Researcher: The target is a DUF4286 family protein from a Chloroflexota bacterium: MAKYVFVVLSNSVSDDVDDEFNEWYSGIHVPDFLQFDSVLSARRFTRAEHQFLPSDDALGRRYLAIYEVETDDPAALFEDVHAARVDGRIRPTETIQRDPPPITMLFELTEGPVS

The starting design is an 86-residue minibinder: SPISASSRSSAFRLFSSLRAYYNRNRGRGNGGLDIDALATELNIDVDDISDDEVYYLEALLDYGSDYLSDDAREFFRSFIRRVRRR

A model of the two together, with the target as the first chain:
Amino acid sequence: MAKYVFVVLSNSVSDDVDDEFNEWYSGIHVPDFLQFDSVLSARRFTRAEHQFLPSDDALGRRYLAIYEVETDDPAALFEDVHAARVDGRIRPTETIQRDPPPITMLFELTEGPVS
Amino acid sequence: SPISASSRSSAFRLFSSLRAYYNRNRGRGNGGLDIDALATELNIDVDDISDDEVYYLEALLDYGSDYLSDDAREFFRSFIRRVRRR
């Protein structure tokens, strides 16, 4: 099986719903996504105040989710994820910003941990 | 029974192709949708899209679209309307 991280960068629709968005993301969305055997773990991050280049916000998203994924067929996994969204097994939110939409990317592991 | 697995996979591939087309063409789906140009670029025959595929594509739009902008959603709806009229 190949190893990946699936990266999702997102915003809530406004500061007023930020708490609801984060509660949904951590308490509902992440557990729903972890139901897939290929999805091994999840971590969530908030954009830090200080950046390598001062005030950098080129991506325009405040929140990051990183999922560790192991699968022989990531396309099949994503088909199943989309089916789960249609079937209600991955529960939606009205608090996620869709304009601009979340940024997603799957990265394949090229080198293990380096210390 | 609802939609077959092959119809779901086919609809998902169509969804992916339409999203890529939208992104290349900067979201002009409903106001500037040229179905013949789209079909040519995507190498698809619109008449071969089944009712089950259209139904699932609409379900993906309605329930799976957290990752689509409002403009992209209108592009998909415009496409669905054109296919249903064919």

How does it sit?

Modeller: Every structure and binding change here is computed rather than measured. On binder helix 3, Y56 and L60 rest against target V86, while the G64 backbone hydrogen-bonds to target R85. Binder D66 forms a salt bridge with R85 and touches target I96, and binder Y67 lies against target R85, P102 and T104. On helix 1, S9 hydrogen-bonds to target E79, and F12 meets target E79 and H82. On helix 4, R73 sits against the similarly charged target R98.

Researcher: Would a binder with F12L, Y63V and D66S be a stronger or a weaker candidate?

Modeller: Weaker, by prediction. Serine cannot keep D66's salt bridge to target R85, and leucine removes the ring lying against target E79 and H82. Binder Y63 only grazes the target to begin with. The mutant has no reliable pose, and the mutations' effects cannot be separated. The starting design remains our reference, the best so far.

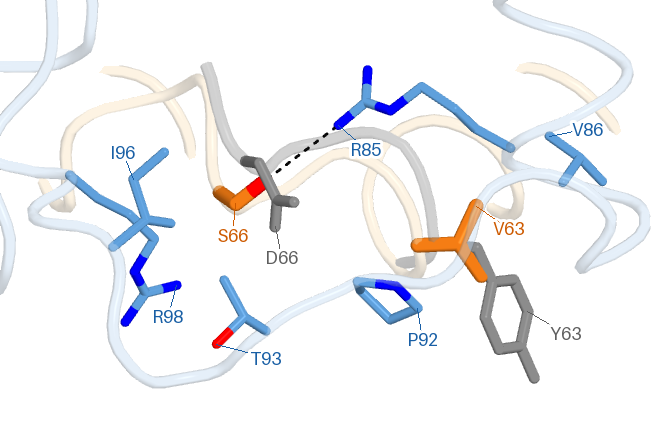
D66S and Y63V, with old side chains in gray, new ones in orange, and target residues including R85, V86 and I96 in blue. These views use one predicted model apiece and draw its polar contacts as dashes; the text follows the consensus of the predictions, so the two can differ.

Researcher: Claim: the R73I mutant binds better than the reference. Agree or disagree?

Modeller: Disagree; it is predicted to bind worse. Removing a positive charge beside target R98 should ease repulsion, but R73 also packs against that residue. The shorter isoleucine may lose that contact, though its placement is uncertain.

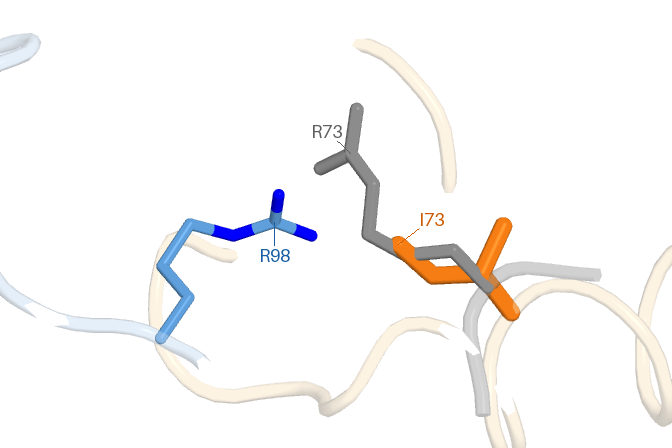
R73I beside target R98.

Researcher: True or false: G27S with G64D strengthens binding.

Modeller: True, predicted binding improves, and this becomes the reference. Where glycine offers target R85 only a backbone hydrogen bond, aspartate makes a salt bridge, hydrogen-bonds to target H82 and packs against both. Binder Y63, D66 and Y67 gain contact with target V86, R98 and H82 respectively, though Y67 leaves P102. Position 27 has no lasting target contact either way, so G64D is the likelier cause, but it is not tested alone.

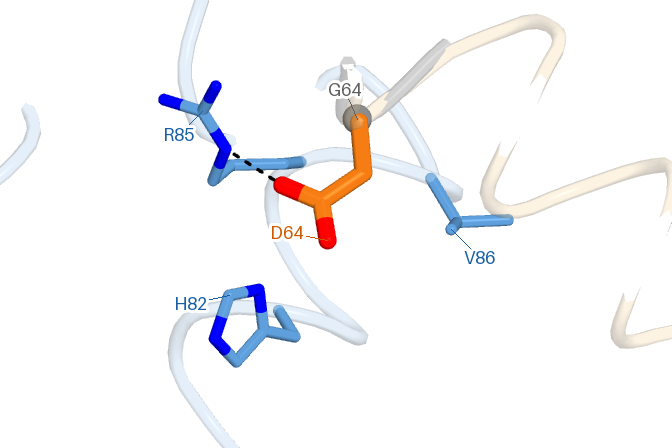
G64D with target H82, R85 and V86.

Researcher: Compare the F12Y, L60K, Y63F mutant with the new reference: which binds more tightly?

Modeller: The reference, by a wide predicted margin. Binder L60 and Y63 both lean on target V86, and F12 on E79 and H82. Lysine would put a charge against the nonpolar valine, a plausible cost, but there is no dependable pose, and either aromatic change could also matter.

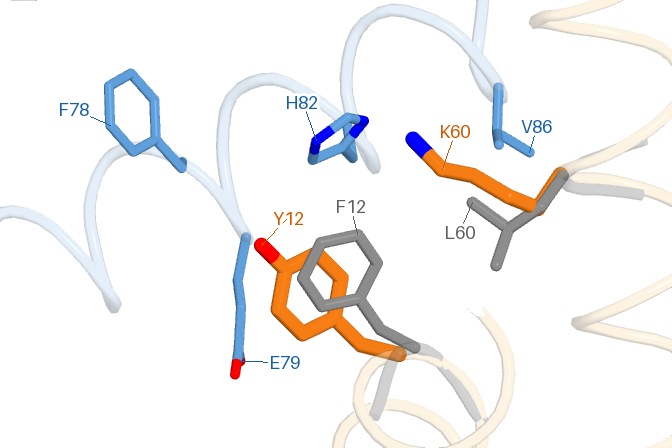
F12Y and L60K laid onto the reference pose, with target F78, E79, H82 and V86.

Researcher: Would Y56K, D64G and Y67H make a stronger or a weaker candidate?

Modeller: Much weaker, the model suggests. They replace the ring touching target V86, remove the carboxylate holding target H82 and R85, and shrink another ring beside H82. Any of these could hurt, and no clear binding arrangement emerges.

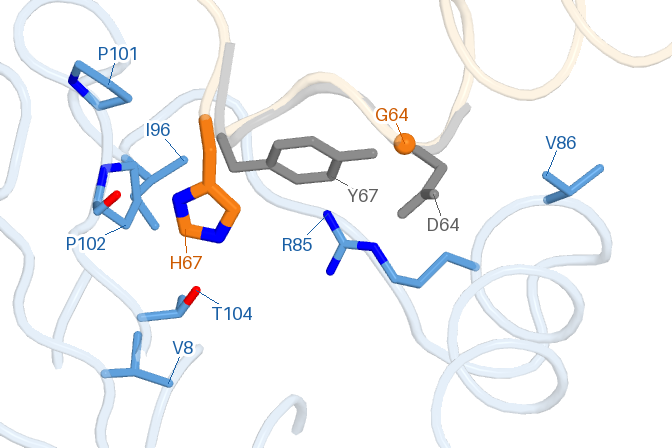
D64G and Y67H overlaid on the reference pose, with target residues including R85, P102 and T104.

Researcher: Claim: Y63F, L68Q and S69W give a better binder. Do you agree?

Modeller: No; computed binding is far worse. In the reference, Y63 touches target V86, while binder loop residues L68 and S69 only brush the target loop around R98 and P101. Those light contacts don't explain so large a drop, and the mutant cannot be placed with confidence.

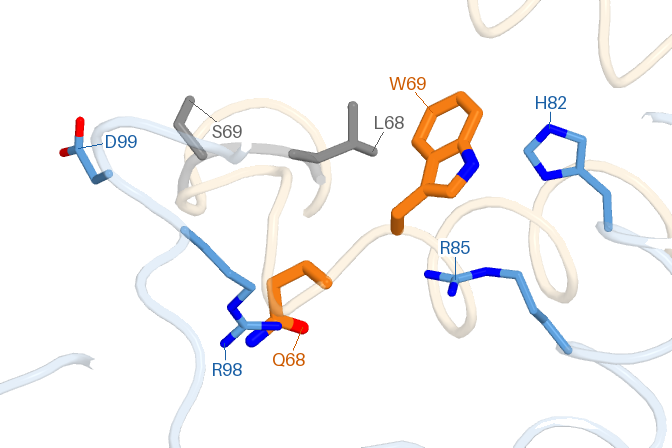
S69W and L68Q superimposed on the reference pose, with target H82, R85, R98 and D99.

Researcher: True or false: Y63A strengthens binding.

Modeller: True, modelled binding improves, and the mutation is kept. Alanine retains the contact with target V86, adds packing against R85 and hydrogen-bonds to it through the backbone. Binder L60 now reaches target H82, and Y67 shifts from H82 to R85 and P102, although D64 and D66 lose some packing. A small side chain probably lets helix 3 settle more snugly.

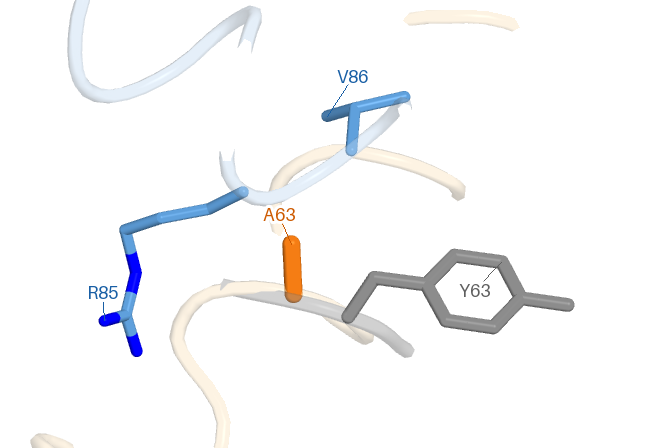
Y63A next to target R85 and V86.

Researcher: Which binds more tightly, the L68T mutant or this updated reference?

Modeller: The reference is predicted to, by far. L68 hardly meets target R98 and P101, and the mutant has no trustworthy pose, so contacts offer no explanation. Leucine may support the binder's own loop in a way that threonine cannot.

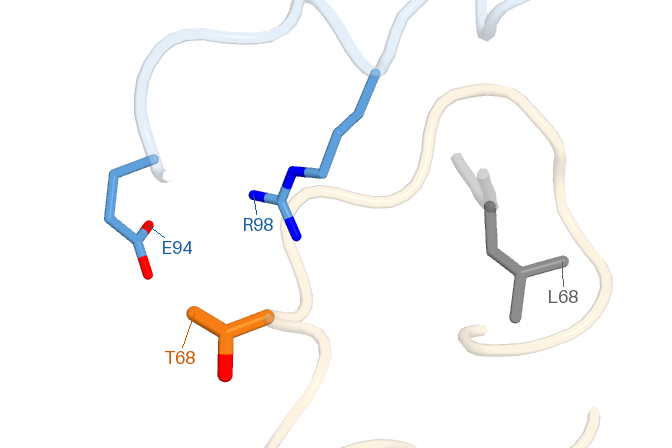
L68T placed on the reference pose, with target E94 and R98.

Researcher: Would D64E be a stronger or a weaker candidate?

Modeller: Weaker, according to the prediction. Glutamate keeps the hydrogen bond to target H82 and the salt bridge to R85, and even adds packing on R85, but binder L60 loses contact with H82. With the charge unchanged, the extra methylene may be nudging the helices out of fit.

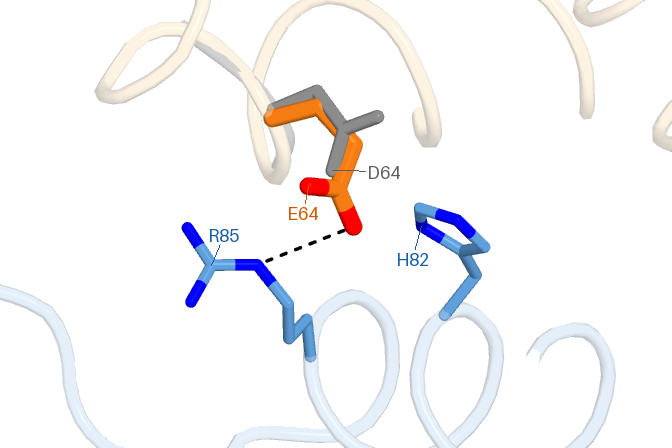
D64E with target H82 and R85.

Researcher: Claim: L60F with Y67H beats the reference. Agree or disagree?

Modeller: Disagree; it is expected to bind far worse. Phenylalanine still touches target H82 and V86, but binder Y56 loses V86. Histidine hydrogen-bonds to target R85 and keeps P102, yet gives up tyrosine's packing against R85 and T104. The new bond apparently cannot offset the lost packing, though either mutation could be responsible.

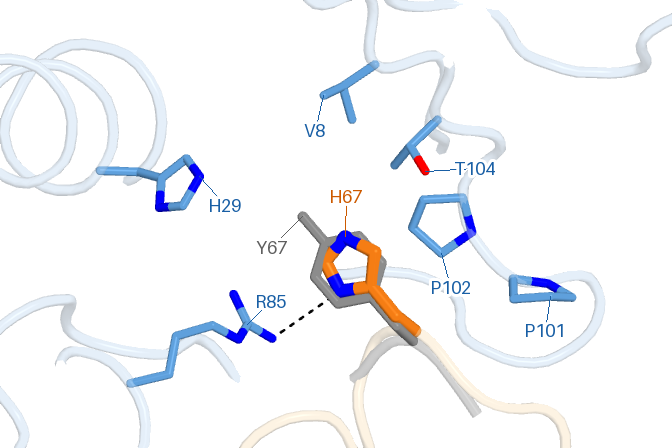
Y67H among target residues including R85, P102 and T104.

Researcher: True or false: Y56A with A63N improves binding.

Modeller: False; predicted binding gets much weaker, with no settled pose. Both original residues contact target V86. Alanine at 56 may fall short of it, while asparagine puts a larger, polar group where A63 fits against R85 and V86.

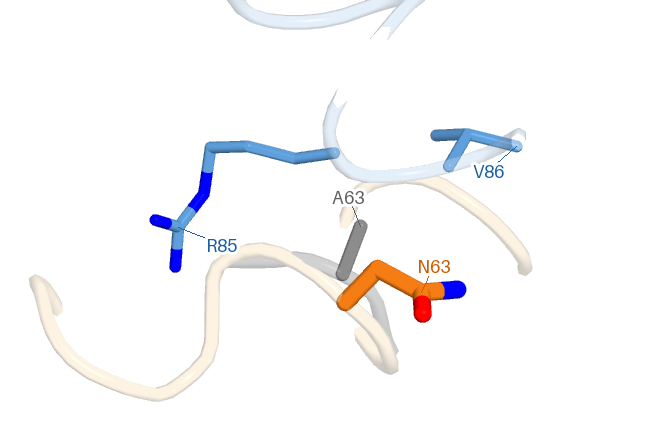
A63N alongside target R85 and V86.

Researcher: Compare the D64A, L68V, D70N mutant with the reference: which binds more tightly?

Modeller: The reference, and the computed gap is large. Binder D64 pairs with target R85, and D70 with target R98, and neutral replacements can form neither salt bridge. L68 also changes again. Without a credible pose or separate mutants, the loss cannot be apportioned.

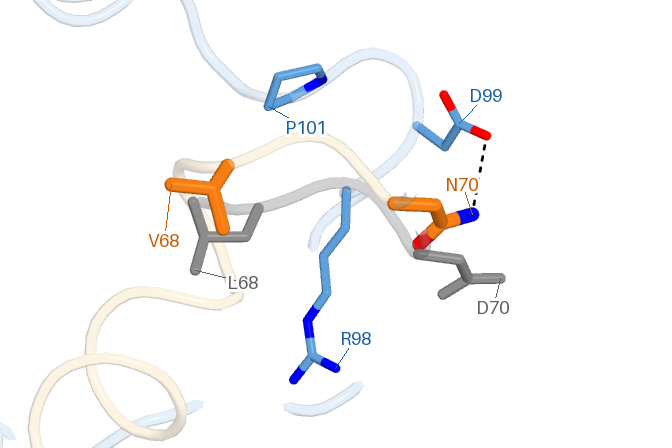
D70N and L68V with target R98, D99 and P101.

Researcher: Would A59G, D64N and S65Q give a stronger or a weaker candidate?

Modeller: Far weaker in the model, which finds no convincing placement. Glycine removes the methyl touching target V86 and may loosen the helix. Asparagine resembles aspartate in shape but lacks the charge for target R85. Binder S65 only skims R98, so its part is harder to guess.

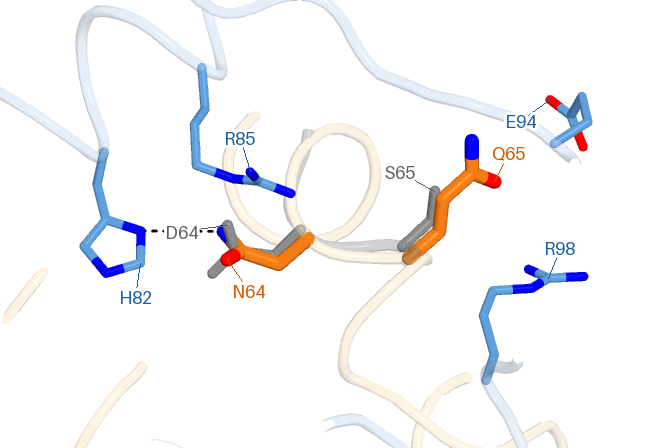
D64N and S65Q with target H82, R85, E94 and R98.

Researcher: Claim: the R8Y, S69G, D70R mutant is a better binder. Agree?

Modeller: Disagree; it is predicted to be about equal, so the reference stays. Unlike R8, which scarcely reaches the target, tyrosine packs against E79 and A83 and hydrogen-bonds to their backbone. Position 69 remains peripheral. Position 70 trades its salt bridge with target R98 for a backbone hydrogen bond to target D99, which also pairs with binder R73. However, binder R77 nears the positive R98, Y56 loses V86, and L60 loses H82. Gains and losses seem to cancel.

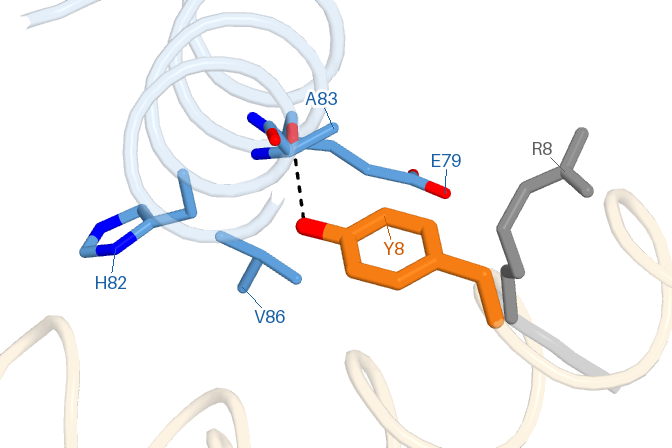
R8Y with target E79, H82, A83 and V86.

Researcher: True or false: S9H, I35V and S65D strengthen binding.

Modeller: True, computed binding improves, and all three enter the reference. Histidine keeps serine's hydrogen bond to target E79 and adds packing against it. Aspartate at 65 turns a glancing contact with target R98 into a salt bridge. Position 35 makes no consistent target contact before or after. Both interface gains are plausible contributors, but neither is isolated.

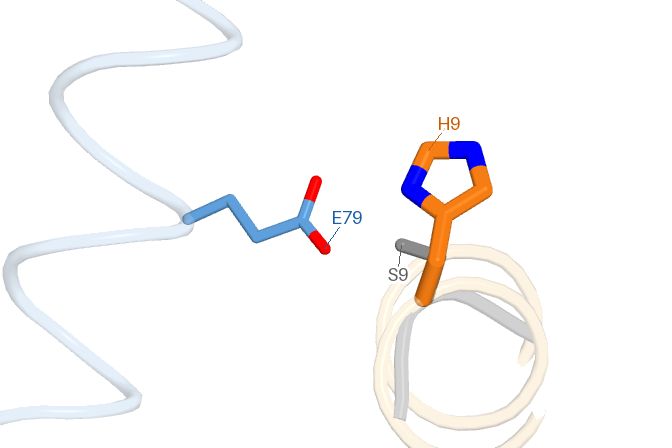
S9H beside target E79.

Researcher: Compare L60I with that reference: which binds more tightly?

Modeller: The reference, by a large margin in the prediction. Leucine sits against target H82 and V86, whereas isoleucine hardly reaches either, although binder F12 gains contact with target F78. The two side chains are the same size, so shape probably matters: isoleucine branches closer to the backbone.

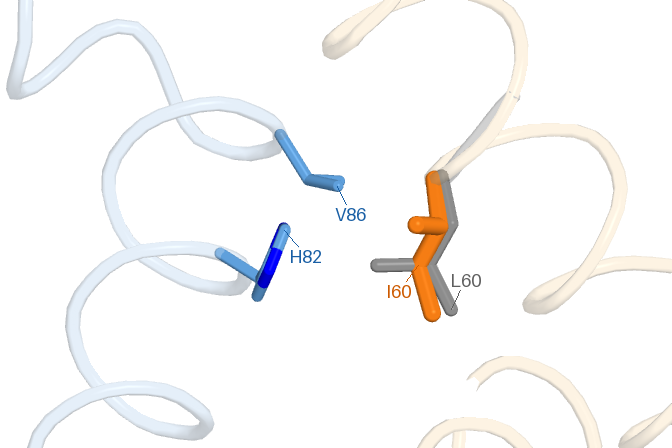
L60I with target H82 and V86.

Researcher: Would R8K with D71S be a stronger or a weaker candidate?

Modeller: Neither; predicted binding is about the same, and the reference stands. Lysine, like arginine, only grazes target E79, and position 71 has no sustained contact with the target as either residue.

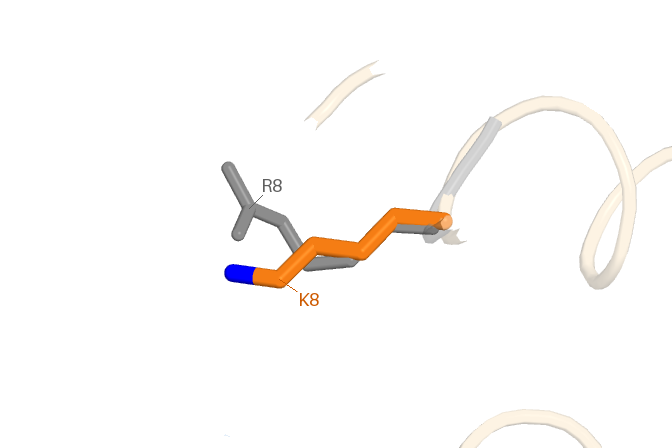
R8K, with no target residue close enough to be drawn.

Researcher: Which design is best overall?

Modeller: The one carrying S9H, G27S, I35V, Y63A, G64D and S65D, which has a confidently modelled interface and is predicted to bind far better than the start: SPISASSRHSAFRLFSSLRAYYNRNRSRGNGGLDVDALATELNIDVDDISDDEVYYLEALLDADDDYLSDDAREFFRSFIRRVRRR

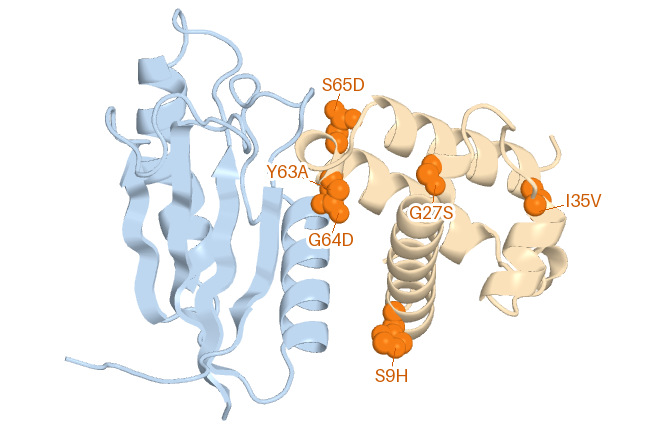
The final complex, with the target in pale blue, the binder in pale orange, and side chains that differ from the start as orange spheres.

Researcher: What does this target want from a binder?

Modeller: The predictions favor an interface carried by helix 3, with a nonpolar patch beside an acidic one. Binder Y56, A59, L60 and A63 gather around target V86, with leucine preferred over isoleucine at 60 and a small residue at 63. Aspartates at 64, 65 and 66 engage the target's arginines: D64 pairs with R85 and hydrogen-bonds to H82, D65 pairs with R98, and D66 reaches both arginines. At the edges, the ring of Y67 spans target R85, P102 and T104, while H9 and F12 cover target E79.

The predictions argue against lengthening D64 or replacing L68, despite that leucine's slight contact. Mutants that neutralize D64 or D66, put lysine near V86 or shrink Y67 also fare worse, though those mutations only appear in combinations. Extra contacts at the rim bring no predicted gain when the packing around H82 and V86 slips.